Helices, loops and one protein surface: reading mutations in a small binder

The surface this binder covers is a mostly helical face of protein adenylyltransferase, greasy through the middle and edged with charged and polar residues. Enzymes of this kind attach AMP to other proteins.

Target sequence: MFFDDALHYYLTEEDFYDDPFCDKNGVLINNLGISNTKDLNEAEKALSALQNTRLQENISVFLGNFDLQHLQNIHHQLFMDVYPWAGQLRRVNTYKGECIFLHYNSIAPLTDLLFSCLNNNFNHLINNKENIDLVCSFLARFFVVLNYIHPFREGNGRSQCFMLGQILFK

Starting binder sequence: MTKKEKKEEKLELIKKYAARLIEDFREELESGSIFKYMTPEGAKEYRKDLNEKIEYLEKILKL

Structures and binding effects alike are computed estimates, and no experiment has tested them.

The binder has two helices joined by a loop. In the starting model, helix 1 lies along the target's I132, C136, A140, V144, L168 and F169, with binder R20 paired to target D133. Helix 2 covers the target's F101, N147, G157, R158, C161 and L164, and the loop meets Y148. Each mutant below is compared with the reference, the best design so far, which at first is the starting binder.

1. Q: R20 sits mid-helix 1 and E45 in helix 2. What happens when the mutations R20→I and E45→Q are made together?
A: The pair is expected to hurt badly, and the reference stays. In the reference, R20 forms a salt bridge with the target's D133 and also touches I132 and C136, while E45 lies against F101 and H150 with the like charge of E154 nearby. The model cannot settle on a placement for the mutant, so no new contacts can be read. Losing the positive charge beside D133 is a likely cause, though the pair does not separate the two mutations.

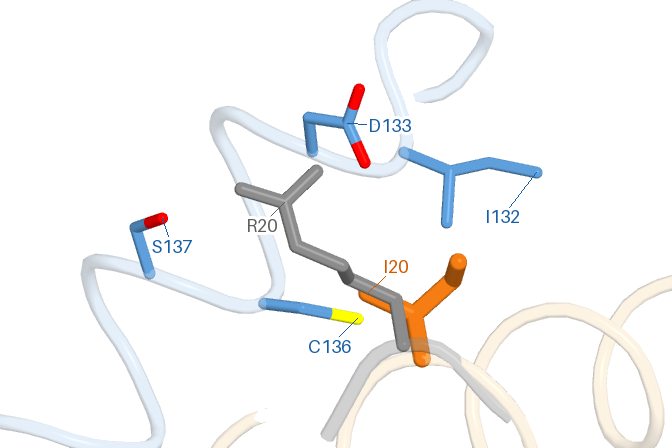
Close-up of R20→I, with the old side chain gray, the new one orange and the target's I132, D133, C136 and S137 blue. In every panel, a dashed line is a polar contact in that particular model; some don't hold up in repeat predictions, and the text doesn't count them.

2. Q: Both E41, at the start of helix 2, and L50, farther along it, lie at the edge of the interface. How does the mutant carrying E41→D and L50→R fare?
A: It ranks worse in the predictions, so neither mutation is kept. D41 makes only a faint contact, now with the target's K96 instead of I100. R50 reaches V144, where L50 only grazed N147. Meanwhile binder D24 loses A140, and F25 loses F143 and V144. A charged arginine is a poor partner for greasy V144, which may explain part of the drop.

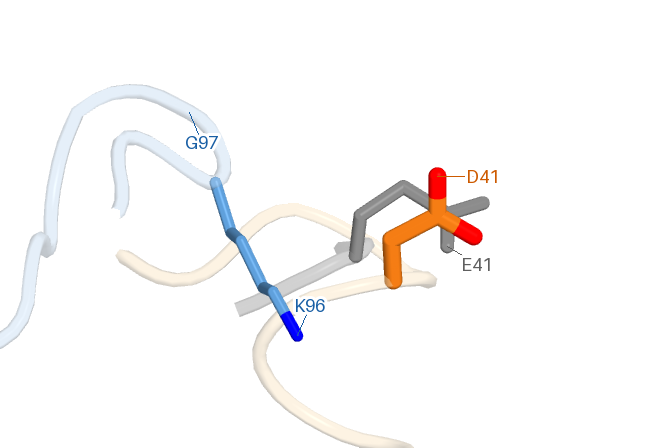
Close-up of E41→D, with the target's K96 and G97 drawn.

3. Q: Three mutations come together here: D24→I in helix 1, and E45→W and Y56→A in helix 2. Does the added greasy surface make up for the smaller residue at 56?
A: The trio is computed to be unfavorable, and the reference is unchanged. I24 keeps A140 and adds C136. W45 still covers F101 and H150 without the like charge near E154. Y56, however, touches C161, L164 and G165, and A56 keeps only C161. The lost bulk at 56 could outweigh the gains, but the three effects cannot be separated.

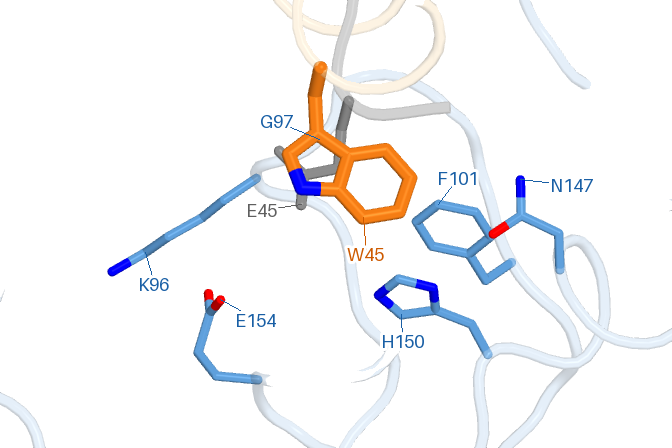
Close-up of E45→W, with the target's K96, G97, F101, N147, H150 and E154 drawn.

4. Q: Y17 lies on the target-facing side of helix 1. What does the single mutation Y17→M do?
A: It is predicted to be beneficial, and M17 joins the reference. Y17 bonds through its side chain to the backbone of K129 and touches I132, V135, C136 and L168. M17 gives up that hydrogen bond and keeps only C136 and L168, while neighboring L21 gains L168. The contact count alone would not foretell this. One inference is that a flexible, greasy side chain suits C136 and L168 better than one carrying a polar hydroxyl.

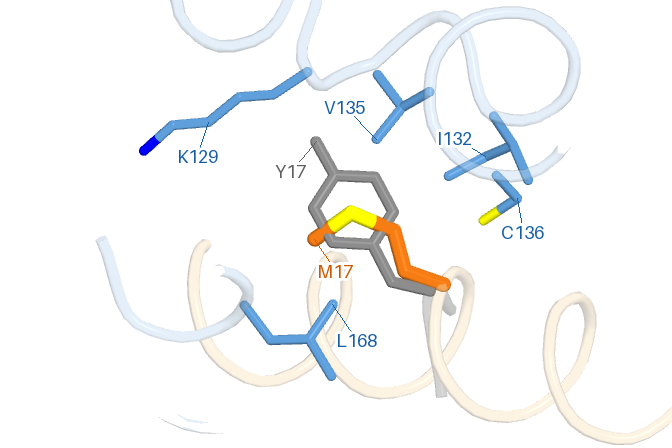
Close-up of Y17→M, with the target's K129, I132, V135, C136 and L168 drawn.

5. Q: One turn up helix 1, L13 and K16 face the target's K129 to I132 stretch. What follows from L13→M with K16→P?
A: The modelled interaction gets weaker, and both mutations are dropped. L13 rests on K129 and E130, whereas M13 finds no lasting contact. P16 still meets I132, as K16 does. Binder K10 and L11 pick up F169, but this does not rescue the mutant. Proline fits poorly inside a helix, so K16→P is a reasonable suspect, though L13→M is not cleared.

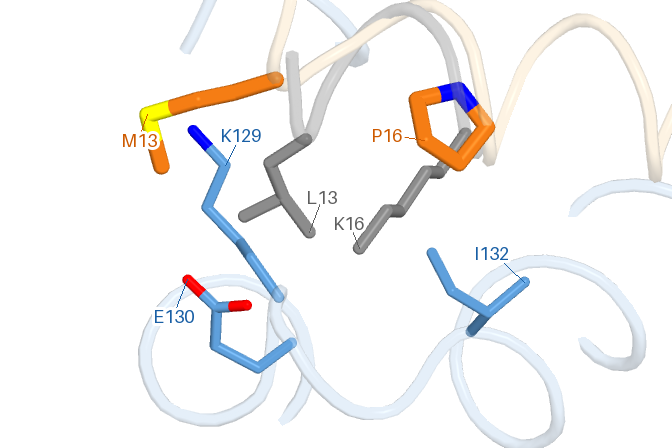
Close-up of L13→M and K16→P, with the target's K129, E130 and I132 drawn.

6. Q: E8 is near the beginning of helix 1. Does reversing its charge with E8→K matter?
A: The mutation is predicted to be neutral, and the reference keeps E8. Neither E8 nor K8 holds a steady contact with the target. With nothing close by to attract or repel, a change of charge has little to act on.

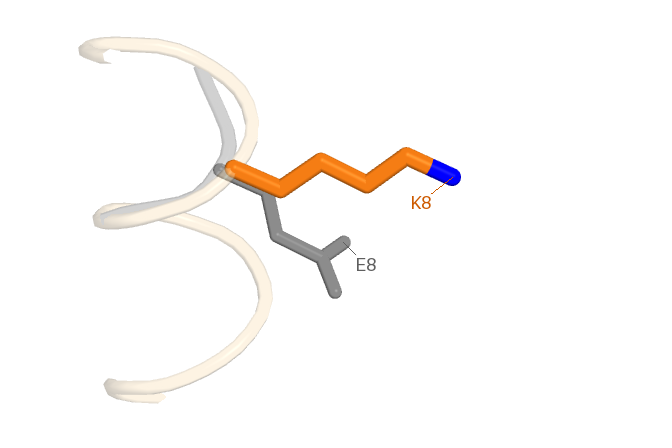
Close-up of E8→K, where no target residue is close enough to be drawn.

7. Q: L13 is changed again, this time alone, in the mutant L13→H. Can a polar ring serve where leucine sits?
A: The mutant ranks about level with the reference in the predictions, and L13 stays. H13 gives up the greasy contact with K129 but bonds through its side chain to that residue's backbone, and it touches E130 and I132. K16 loses I132 in exchange. The new polar contact plausibly offsets the lost greasy one.

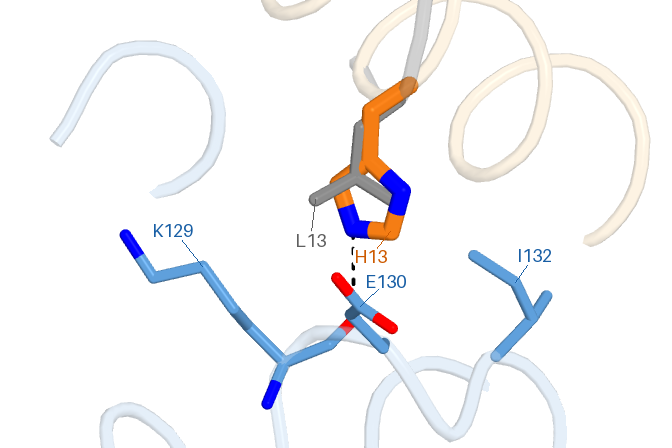
Close-up of L13→H, with the target's K129, E130 and I132 drawn.

8. Q: E28 is at the far end of helix 1 and L57 near the end of helix 2. How does the mutant with E28→L and L57→V compare?
A: It is computed to be strongly unfavorable, and the reference holds. E28 lies against V144 and L57 against L164. The model finds no reliable placement for the mutant, so what L28 and V57 would touch is unknown. Both replacements are greasy, like the target residues they would face, and the contacts do not explain the size of the loss.

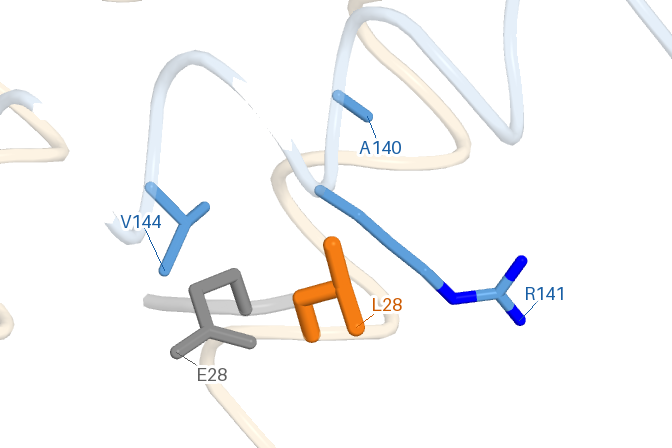
Close-up of E28→L, with the target's A140, R141 and V144 drawn.

9. Q: What does the mutation R20→L do on its own, in the middle of helix 1?
A: It is expected to hurt badly, and R20 is retained. R20 pairs its positive charge with D133 and lies along I132 and C136. Leucine could match the greasy part of that role but not the charge, and again the model cannot place the mutant dependably. Here no second mutation shares the blame, which strengthens the inference that D133 needs a positive partner.

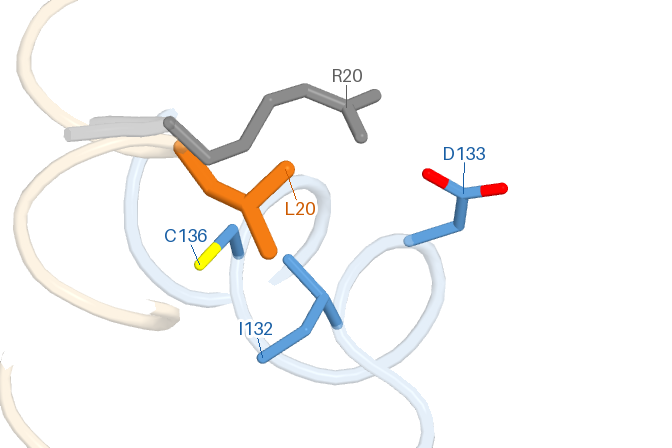
Close-up of R20→L, laid onto the earlier design's pose, with the target's I132, D133 and C136 drawn.

10. Q: E52 and K53 are neighbors in helix 2, both charged and both in contact with the target. What if they become greasy, as E52→F and K53→M?
A: The pair is predicted to be beneficial, and both mutations enter the reference. E52 forms a salt bridge with R158, and F52 loses it while keeping G157 and R158 and adding C161. K53 bonds to N147 and Q160, and M53 loses those bonds but still covers F143, Q160 and C161. Greasy contact around C161 and F143 may repay the lost polar bonds. Which mutation contributes more is not known.

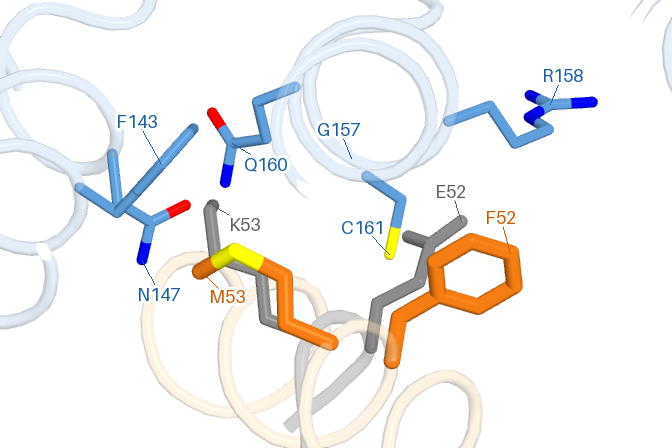
Close-up of K53→M and E52→F, with the target's F143, N147, G157, R158, Q160 and C161 drawn.

11. Q: I14 meets the target from helix 1. Does trimming it slightly with I14→V change anything?
A: The effect is computed to be neutral, so I14 remains for now. Both side chains touch L168 and F169. K10 gains F169 while K16 loses I132. Valine is only slightly smaller and just as greasy, which fits the flat result.

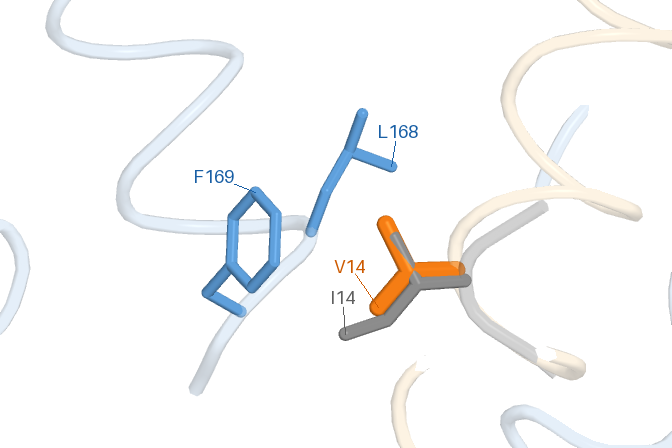
Close-up of I14→V, with the target's L168 and F169 drawn.

12. Q: Two loop mutations, Y37→F and T39→S, join D49→I in helix 2. How does this mutant rank?
A: It ranks much worse in the predictions, and none of the three is kept. Y37 touches the target's H8 and L11, and F37 holds neither steadily. S39 makes only a light contact with E98 and I100. I49 leaves G157 for N147, and the whole binder shifts on the surface. With three mutations and a moved pose, the contacts do not show which one is responsible.

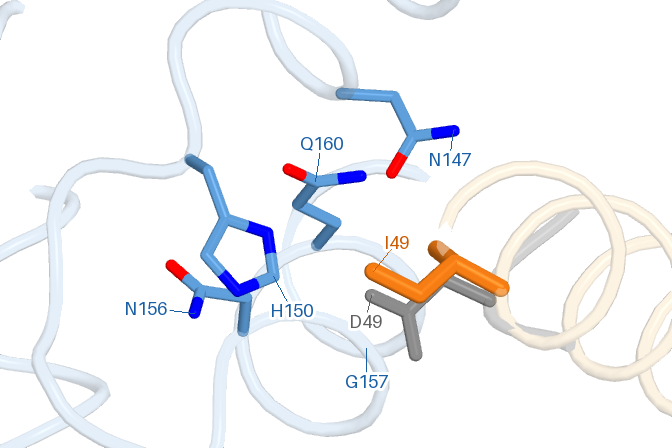
Close-up of D49→I, with the target's N147, H150, N156, G157 and Q160 drawn.

13. Q: I14→V returns, now with E41→D and D49→E in helix 2. What does the combination do?
A: The trio is expected to help, and all three mutations enter the reference. V14 keeps L168 and F169, D41 lightly meets K96 and I100, and the longer E49 swaps G157 for H150. K10 and L11 gain F169, and I34 gains V144. Since I14→V alone is neutral, the gain probably needs at least one of the other two. An acid near K96 is chemically sensible, but the credit cannot be divided.

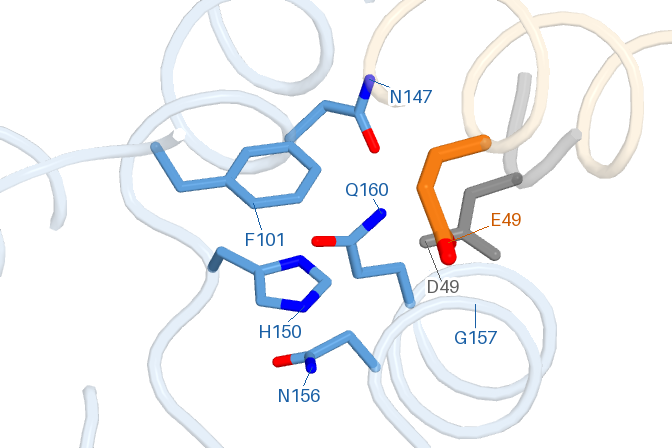
Close-up of D49→E, with the target's F101, N147, H150, N156, G157 and Q160 drawn.

14. Q: I34 lies in the loop and D41 just after it. What do I34→M and D41→W bring?
A: The pair is predicted to be deleterious, and the reference stands. I34 touches V144 and Y148, but M34 keeps only Y148. W41 gains a firmer hold on I100 and leaves K96. Elsewhere, Y46 loses its side-chain bond to the backbone of V144. Weaker greasy contact at V144 may be part of the cause, though the mutations are not separated.

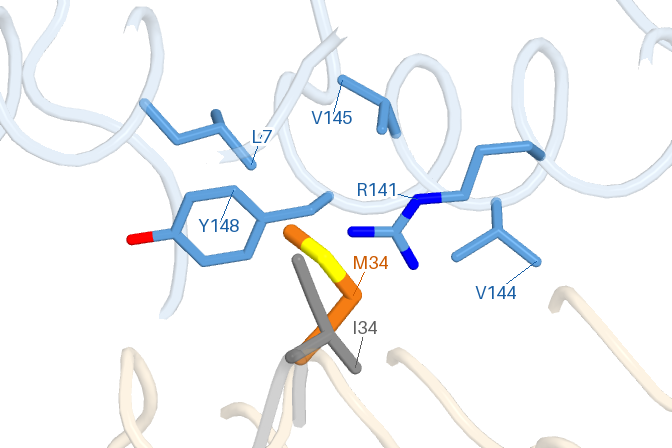
Close-up of I34→M, with the target's L7, R141, V144, V145 and Y148 drawn.

15. Q: E45→W is tried again, this time beside L57→Q, both in helix 2. How does the mutant compare?
A: The modelled interaction gets much weaker, and neither mutation is kept. In the present reference E45 forms a salt bridge with K96 and touches I100 and F101. W45 retains I100 and F101 only. L57 rests on L164, and Q57 merely brushes L164 and L168. Losing a charge pair while setting a polar side chain against leucines is a plausible explanation, with the shares unknown.

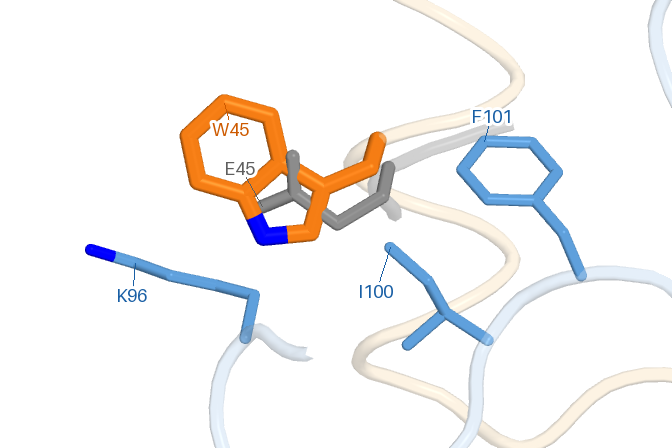
Close-up of E45→W, with the target's K96, I100 and F101 drawn.

16. Q: L21 sits centrally in helix 1, L50 at the edge of helix 2. What happens when both become aromatic, as L21→F and L50→Y?
A: The mutant is computed to be strongly unfavorable, and the reference is unchanged. F21 keeps C136, L139, A140 and L168 and even adds L164, while Y50 reaches V144. Yet F25 loses V144, and Y56 loses its side-chain bond to the backbone of C161. More contact at the mutated positions does not help here. The larger rings may crowd their surroundings, an inference the contacts alone cannot confirm.

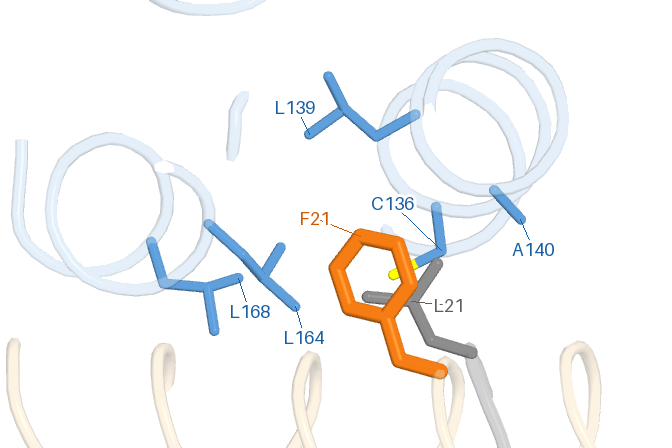
Close-up of L21→F, with the target's C136, L139, A140, L164 and L168 drawn.

17. Q: L21 now changes shape rather than size, as L21→I, together with Y46→H in helix 2. What is the result?
A: The pair ranks worse in the predictions, and both original residues stay. I21 holds C136, L139 and A140 but loses L168. Y46 touches F101, N147 and Y148 and bonds through its side chain to the backbone of V144. H46 loses that bond, F101 and Y148, and gains a side-chain bond to N147. The smaller ring covering less of the target probably contributes, although L21→I may too.

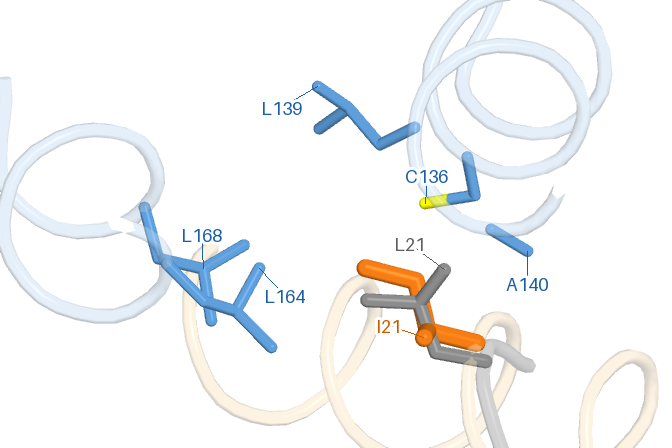
Close-up of L21→I, with the target's C136, L139, A140, L164 and L168 drawn.

18. Q: L13→V in helix 1 is paired with D41→L at the start of helix 2. Where does this mutant land?
A: It is predicted to be neutral overall, so the reference does not change. V13 keeps K129 but loses E130, and K16 regains I132. L41 settles against K96 and E98, where D41 makes only light contact. Small losses and gains may cancel, but the pair cannot show whether each mutation is neutral alone.

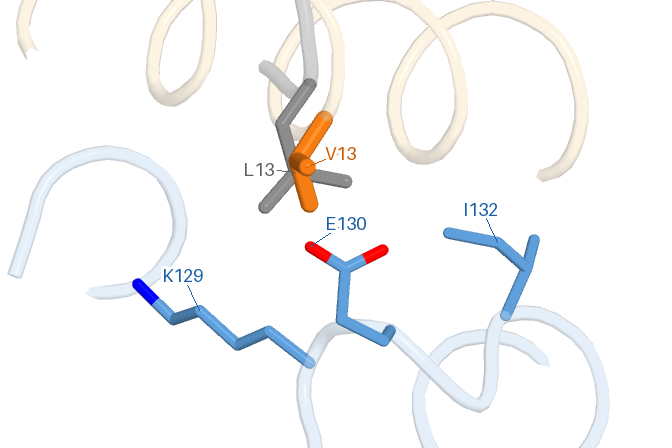
Close-up of L13→V, with the target's K129, E130 and I132 drawn.

The best design overall is therefore the reference set by mutant 13, carrying Y17→M, E52→F, K53→M, I14→V, E41→D and D49→E. It is predicted to rank far better than the starting binder.

Final binder sequence: MTKKEKKEEKLELVKKMAARLIEDFREELESGSIFKYMTPDGAKEYRKELNFMIEYLEKILKL

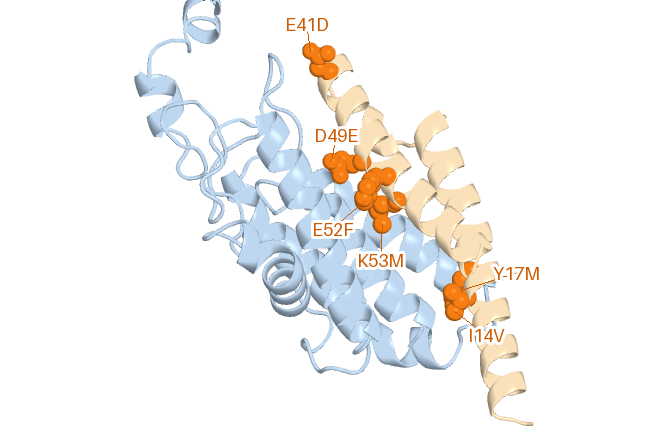
The whole final complex, with the target pale blue, the binder pale orange and the side chains that differ from the start shown as orange spheres.

What does this target want from a binder? The predictions favor a greasy stripe along helix 1 and a mixed one along helix 2. The clearest need is a positive charge at binder position 20, facing the target's D133: leucine there is strongly unfavorable alone, and isoleucine fails in a pair. Position 17 favors methionine over tyrosine against C136 and L168, the clearest single gain. Position 14 accepts isoleucine or valine beside L168 and F169.

Leucine looks best at 21, since phenylalanine and isoleucine both rank worse, though each has a partner mutation. In helix 2, greasy side chains at 52 and 53 suit the ground around C161 and F143, as a pair. Glutamate at 45 seems worth keeping near K96, as every mutant that replaces it ranks worse, always in company. Tyrosine at 46 and 56 and leucine at 57 deserve the same cautious respect. Glutamate at 49 belongs to a favorable trio, whereas isoleucine there belongs to an unfavorable one.

Some positions are forgiving. Position 8 touches nothing, and 13 tolerates histidine alone and valine in a neutral pair. The predictions advise against removing the charge at 20, and they give reason for caution about proline within helix 1 and about arginine or tyrosine at 50. They also warn against judging a mutation by its contacts alone: some mutants gain contacts and rank worse, while M17 loses several and ranks better.